Antibody Fv design against a Patulibacter UPF0033 domain-containing protein

Target sequence: MPDAVLDTSGERCPVPLLRAKQALRRLDAGVPLTVIATDPDAPIDFGAWAAAERLELVERDLDERIELVVTRPA

Starting Fv, numbered sequentially along each chain (H: heavy, L: light; target residues have no prefix): VH: QVQLVQSGAEVKKPGSSVKVSCKASGGSLRKFLVSWVRQAPGQGLEWMGGIVPIYGITNYAQKFQGRVTITADESTSTAYMELSSLRSEDTAVYYCARINLRRRKGRALDVWGQGTMVTVSS VL: QSVLTQPPSVSGAPGQRVTISCTGGNSNIGRFIPVHWYQQLPGAAPKLLIYGNNKRPSGVPDRFSGSQSGTSASLAITGLQADDEADYYCQSLAYSGFRVFFGGGTQLTVL

Predicted structure:
Amino acid sequence: MPDAVLDTSGERCPVPLLRAKQALRRLDAGVPLTVIATDPDAPIDFGAWAAAERLELVERDLDERIELVVTRPA
Amino acid sequence: QVQLVQSGAEVKKPGSSVKVSCKASGGSLRKFLVSWVRQAPGQGLEWMGGIVPIYGITNYAQKFQGRVTITADESTSTAYMELSSLRSEDTAVYYCARINLRRRKGRALDVWGQGTMVTVSS
Amino acid sequence: QSVLTQPPSVSGAPGQRVTISCTGGNSNIGRFIPVHWYQQLPGAAPKLLIYGNNKRPSGVPDRFSGSQSGTSASLAITGLQADDEADYYCQSLAYSGFRVFFGGGTQLTVL
């Protein structure tokens, strides 16, 4: 299966988070979702979401954009 | 210029609680991670936990889980740390400090409070 | 839990170069997890010295520099001065859960 990637480039809070929540629900536990974001506040929103729901979260800051890798633990 | 101003020194008995305040002047704490860091005499820095005030999200170091409560009041730009069931080894200077969580803002503890000495003695 | 490891002490003579290492694991130092450095003078709160591995805040002289490779970071101080005698801490932020990690601290003595 290809890795799950959700591109939210150019979208602003709360749209990237809402789309990511919906996409993650469709994935099995342990399957990472990579969310591509450009909103500088997205790390705050995703960090708070992951803390509240005990998700694994990795931020990859890639100059032009951010990748927020979210995983529901197995 | 943001400054973090903490409440004054306290002397406490074992088994009691202490609540330290940290007020931001010249700015807001909303979109920051406000961290509490303590330092026992002659020892290193020890992270206790933090809060992201805009969401009320807290996380605590495992060592302090169950004894520490971190809160924030956005209307006064003040964060609080309460440590309960105090022991003599909790004698330390307690610092608040902030991290800007927006992308490309460094993610360092860029502003520190002056510290609050808490002495626990029988 | 991974803890950032620093040497407990380093020393140097005035004018010399010293370095302070900071070593972690993949979850607390890496390509996307930068290291920050703090200077703590006796009796004072820590002060940000280097952020984002190698960036200096305004007012920090360029004889302080930082670097990061793999899961290790290094603070370098050149032209050592007597008032550099202080404790130095490295720190990182694990984004998952907003967890802050400190090194154990390094006491710098200027001989």

All structures and outcomes here are a structural model's predictions, plausible but untested by experiment.

Mutant 1 changed Y to R at position H:55 and L to V at H:101, and the modelled interface deteriorated. In CDR-H2, H:Y55 had lain against I44, D45 and A48 of the target's helix, hydrogen-bonding to D45. Arginine formed a salt bridge with D45 but lost I44, while H:V101 still reached I44. The added charge may not have made up for the lost aromatic packing.

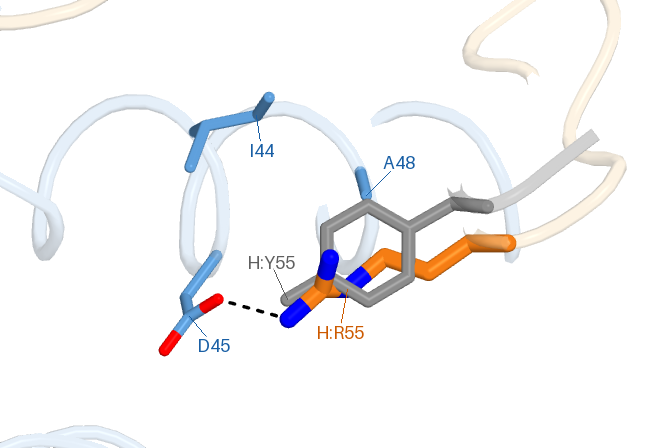
Y to R at H:55 beside I44, D45 and A48, with the old side chain gray, the new one orange and target residues blue. Here and below, any dashes link polar atoms that lie close in one sampled model; a bond that most other predictions lack is treated as absent in the text.

Mutant 2, R to P at H:104 with S to E at L:96, was predicted to be helpful and became the current lead. In CDR-H3, proline gave up arginine's contacts with D63 and settled against E59, D61 and I66, while H:K105 took over the D63 salt bridge. L:E96 only grazed the target, losing serine's hydrogen bond to the L57 backbone. Proline may have steadied the loop, though the edits were not separated.

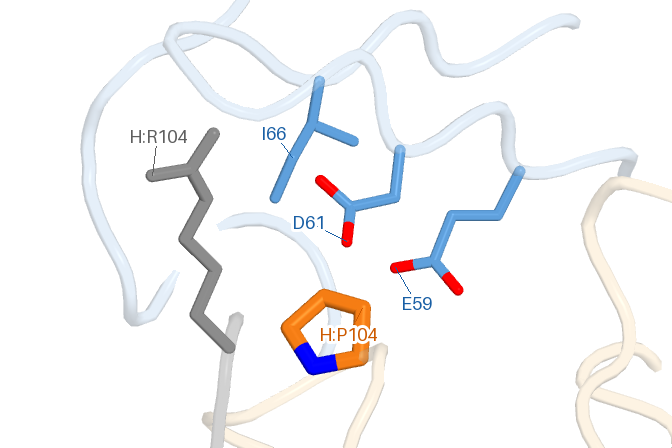
R to P at H:104 with E59, D61 and I66, the old binder overlaid on the new pose.

With K to N at H:31 and Y to V at H:55, mutant 3 was predicted to be very harmful. The model found no reliable placement for it. H:K31 in CDR-H1 had paired with D41 and touched I44, so the edits removed both a positive charge and a ring from the helix, probably weakening its hold there.

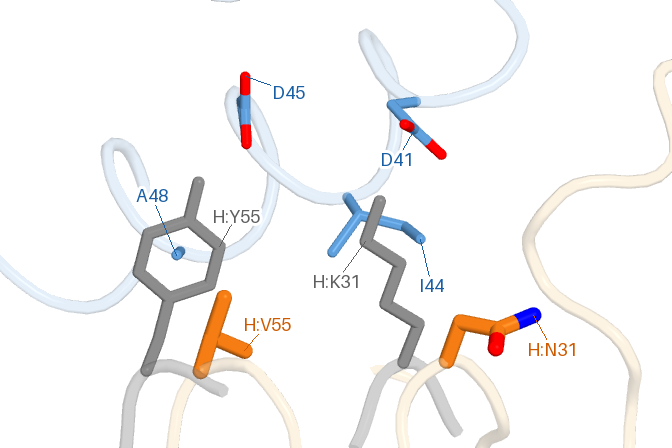
K to N at H:31 and Y to V at H:55, near D41, I44, D45 and A48.

Mutant 4 combined R to V at H:102 with F to Y at L:32. The modelled interface deteriorated sharply, leaving the pose uncertain. Valine could not replace the salt bridge from H:R102 to D41, and tyrosine added a hydroxyl where L:F32 in CDR-L1 had rested on R60, D61 and L62. Either could have been responsible.

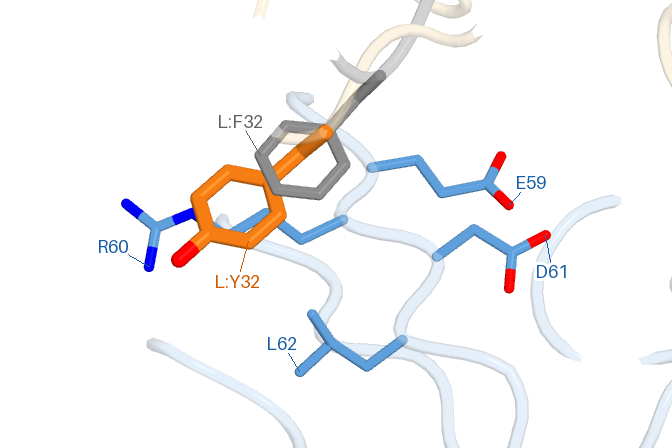
F to Y at L:32, near E59, R60, D61 and L62.

P to R at H:104 and K to H at H:105 made mutant 5, whose modelled interface deteriorated greatly. Both new side chains merely brushed the acidic loop around D61. The proline's packing disappeared, as did the lysine's salt bridge to D63, which a mostly neutral histidine would be poorly suited to keep.

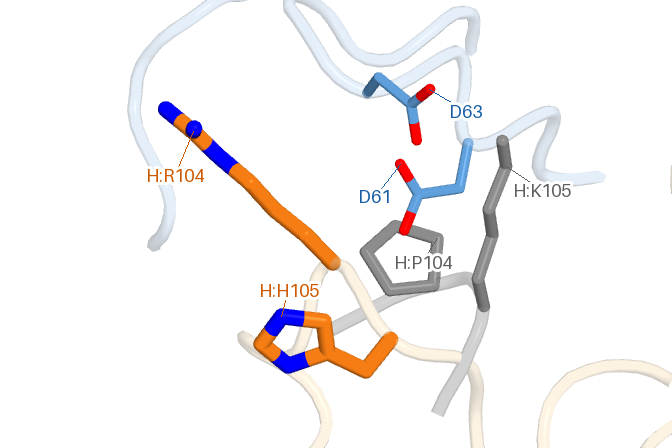
P to R at H:104 and K to H at H:105 with D61 and D63, the old binder overlaid on the new pose.

Mutant 6 carried P to S at H:104 and Y to R at L:95, a pair predicted to be strongly harmful. No dependable pose emerged. L:Y95 in CDR-L3 had filled a largely nonpolar patch between helix and strand, including P43, G47, L57 and L68. Burying a charge there could be costly even with E59 nearby, and serine may have loosened CDR-H3.

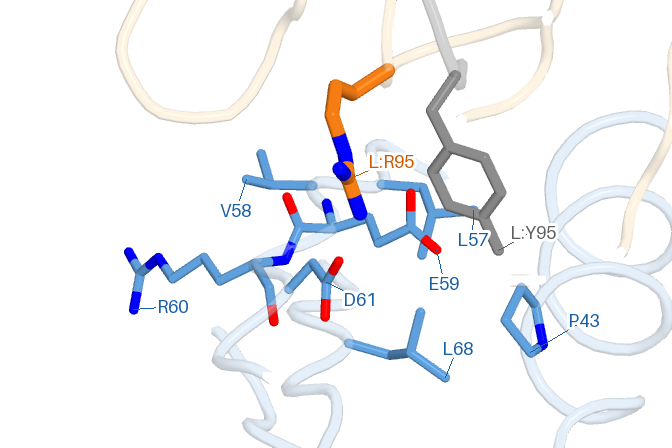
Y to R at L:95 on the earlier design's pose, with P43, L57, E59 and L68 among the surrounding residues.

In mutant 7, R to L at H:102 accompanied F to Y at L:32. The modelled interface deteriorated severely and could not be placed with confidence. Leucine offered more nonpolar surface than valine for P40 and I44, but still no charge for D41. Since mutant 4 shared the tyrosine, the cause remained ambiguous.

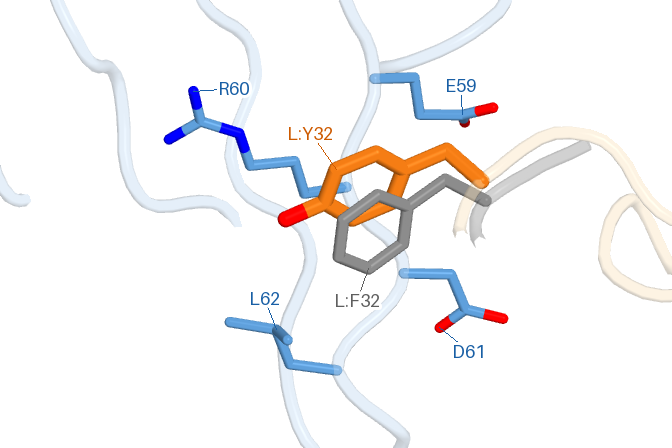
F to Y at L:32 on the earlier design's pose, near E59, R60, D61 and L62.

Mutant 8 changed R to S at H:30 and Y to L at L:95. The modelled interface improved, making this the current lead. Leucine kept P43, L57 and E59 while giving up tyrosine's backbone hydrogen bonds to P43 and G47, and L:F98 gained contact with A48. A compact aliphatic group may fit this patch better. H:30 had no lasting contact either way, but an indirect contribution was possible.

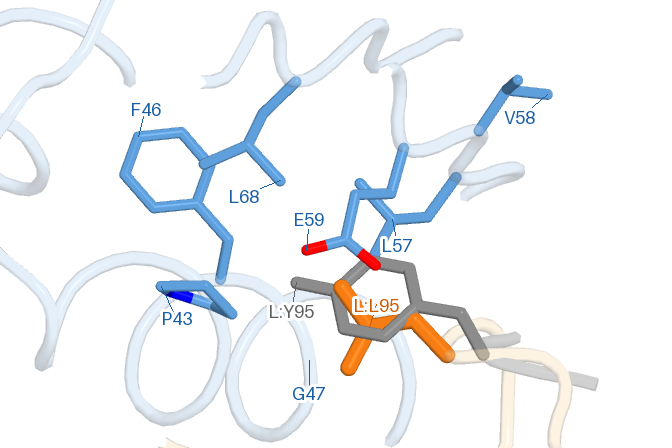
Y to L at L:95, with P43, G47, L57, E59 and L68 among its neighbours.

Mutant 9, V to T at H:52 plus P to G at H:104, was predicted to be highly harmful. Its position on the target was unresolved. H:V52 had only skimmed I44, whereas H:P104 had rested on D61 and I66. Glycine's flexibility may have unsettled CDR-H3, and threonine put a polar group near a nonpolar residue.

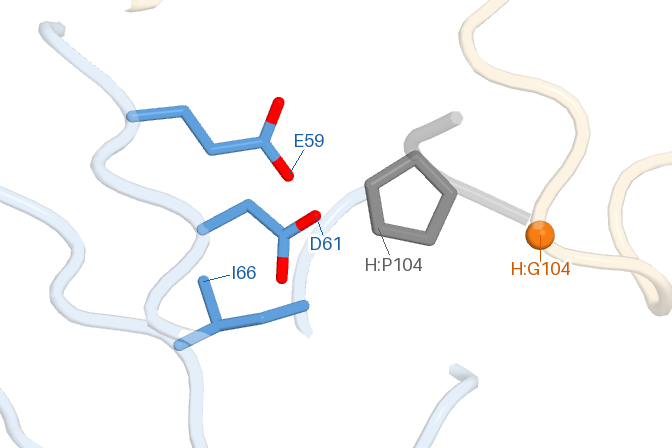
P to G at H:104 on the earlier design's pose, near E59, D61 and I66.

Mutant 10 reverted P to R at H:104 and E to S at L:96, which was predicted to be harmless but no gain, so the current lead stayed. Arginine hydrogen-bonded to the D63 backbone and H:R103 recovered P40, while H:K105 lost its salt bridge. Serine still touched L57, without the backbone hydrogen bond that glutamate had by then acquired. These exchanges apparently balanced. Proline was thus not essential, which cast suspicion on the histidine in mutant 5.

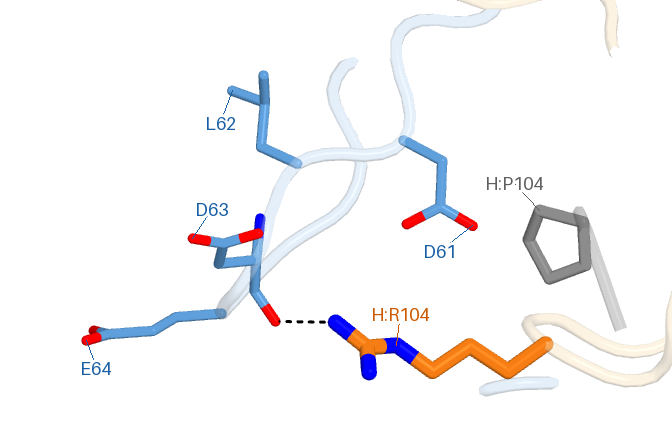
P to R at H:104 with D61, L62, D63 and E64, the old binder overlaid on the new pose.

After K to Y at H:31 and L to M at L:95 in mutant 11, the modelled interface deteriorated. Tyrosine retained I44 but lost the D41 salt bridge, and methionine retained P43 and E59 but lost L57. Either loss could explain the decline.

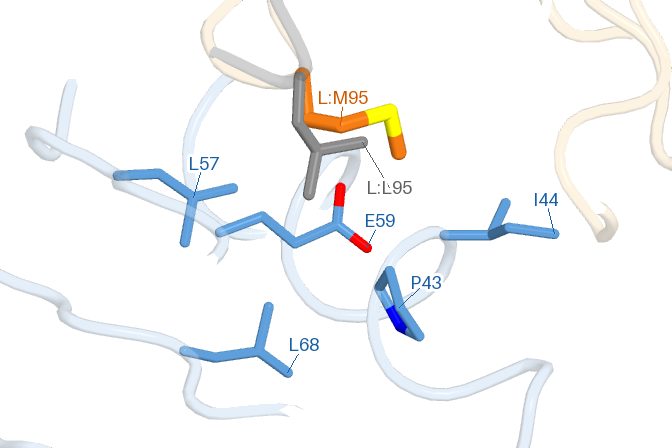
L to M at L:95, near P43, I44, L57, E59 and L68.

Mutant 12 paired K to I at H:31 with Y to S at H:55 and was predicted to be very harmful. As with mutant 3, the model could not settle on a pose. Isoleucine had no charge for D41 and serine was too short to cover I44 and A48, again suggesting that the helix needed the lysine, the ring or both.

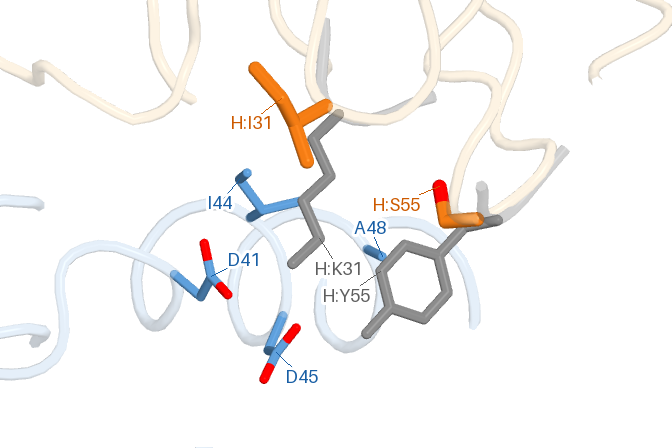
K to I at H:31 and Y to S at H:55 on the earlier design's pose, near D41, I44, D45 and A48.

For mutant 13, L to F at L:95 and F to Y at L:98, the modelled interface deteriorated heavily. L:F95 left P43 and L57 and lay on V58 and E59, while L:Y98 made only faint contact where phenylalanine had sat against G47 and A48. Tyrosine had been accommodated at L:95 earlier, so ring size alone was an unlikely cause. The new hydroxyl may have suited the flat, nonpolar helix face poorly.

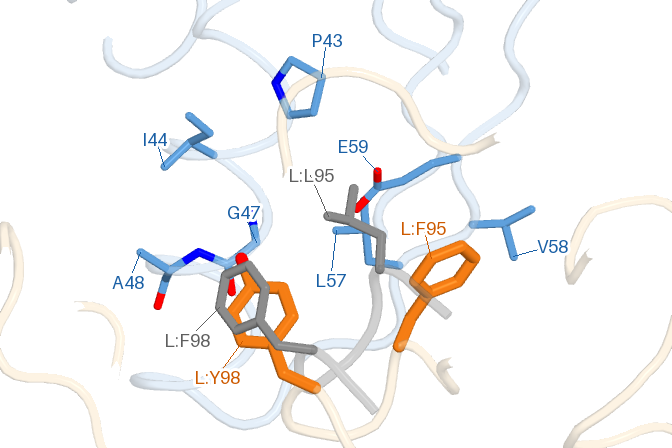
L to F at L:95 and F to Y at L:98, with P43, G47, A48, L57 and E59 among the residues shown.

Mutant 14 introduced V to W at H:52 and R to G at L:31. These were predicted to be severely harmful, and no trustworthy pose remained. The old residues had only light contact with I44 and L62, respectively, so lost contacts explained little. Tryptophan may have crowded the helix, or glycine relaxed CDR-L1.

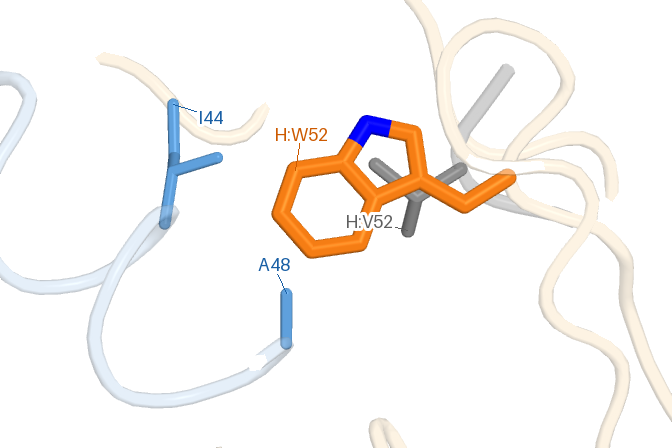
V to W at H:52, near I44 and A48.

Mutant 15 changed I to G at L:33 and G to N at L:97. The modelled interface improved, and it became the current lead. L:33 had no persistent contact before or after, and L:N97 only just reached A51, but the pose shifted. H:K31 gained a salt bridge to D45, H:R103 gained one to E59, and H:V52 closed onto I44. Meanwhile H:Y55 left I44, and H:P104 left D61 and I66. The benefit probably came indirectly from this repositioning.

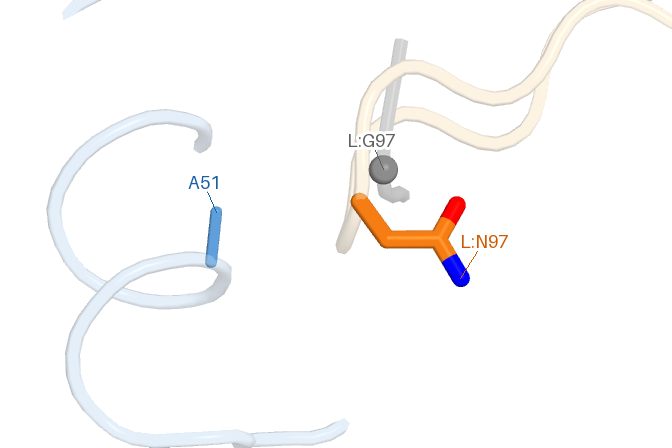
G to N at L:97, beside A51.

I to V at H:57 and R to G at L:31, in mutant 16, were predicted to be strongly harmful. Valine preserved the contact with A48, but glycine lost the one arginine now made with V58. Mutant 14 had shared this glycine, which pointed to L:31 without isolating it.

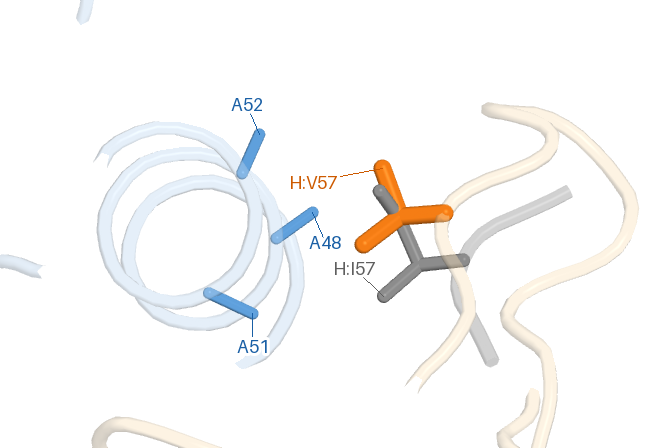
I to V at H:57, near A48, A51 and A52.

Mutant 17 changed G to D at H:56 and G to A at H:106, and the modelled interface deteriorated markedly. Neither position held a steady contact, yet the newly gained salt bridges to D45 and E59 vanished and earlier packing returned. The glycines may have allowed backbone shapes needed for the shifted pose, and aspartate added negative charge against an acidic target.

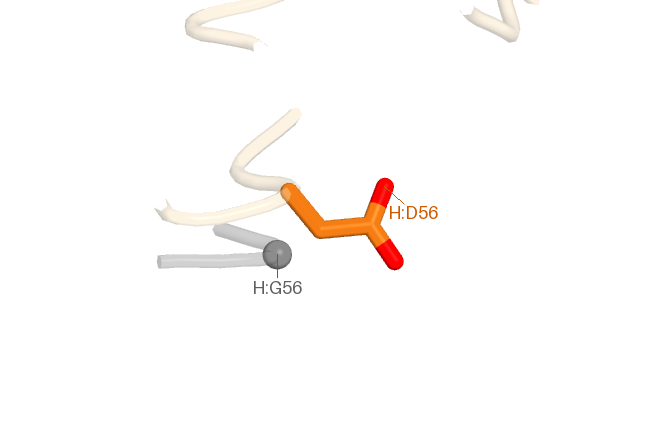
G to D at H:56, with no target residue close enough to be drawn.

The best design was mutant 15, which combined the edits of mutants 2, 8 and 15. Its interface was confidently modelled and greatly improved over the start.

Final sequence: VH: QVQLVQSGAEVKKPGSSVKVSCKASGGSLSKFLVSWVRQAPGQGLEWMGGIVPIYGITNYAQKFQGRVTITADESTSTAYMELSSLRSEDTAVYYCARINLRRPKGRALDVWGQGTMVTVSS VL: QSVLTQPPSVSGAPGQRVTISCTGGNSNIGRFGPVHWYQQLPGAAPKLLIYGNNKRPSGVPDRFSGSQSGTSASLAITGLQADDEADYYCQSLALENFRVFFGGGTQLTVL

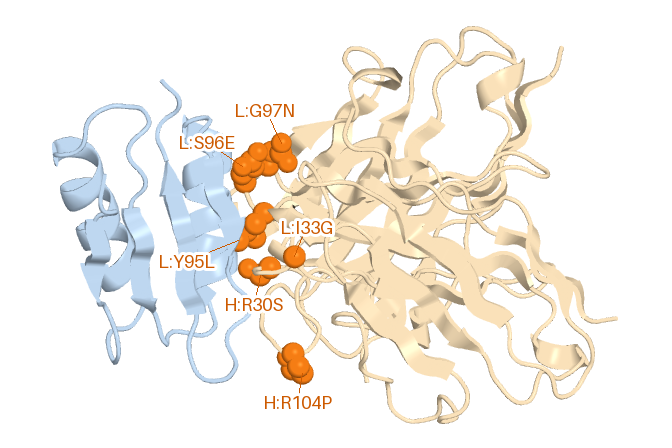
The final complex, with the target pale blue, the binder pale orange and side chains that differ from the start as orange spheres.

Overall, the predictions favored positive side chains facing the target's acidic residues: H:K31 for D41 and D45, H:R102 for D41, and H:R103 and H:R107 for E59. They favored nonpolar cover along the helix, with H:V52 and H:L101 on I44, H:Y55 and H:I57 on A48, and L:F98 across G47, A48 and A51. H:Y55 also supplied a hydrogen bond to D45. At the strand, L:L95 spanned P43 and L57, L:E96 hydrogen-bonded to the L57 backbone, and L:R31 rested on V58.

Edits came in pairs, so single-position preferences remained inferences. The predictions argued against removing charge at H:31, H:102 or H:105, replacing the ring at H:55, adding charge at L:95, and adding a hydroxyl at L:32 or L:98. They also disfavored bulk at H:52, serine or glycine at H:104, glycine at L:31, and replacing the glycines at H:56 and H:106 together.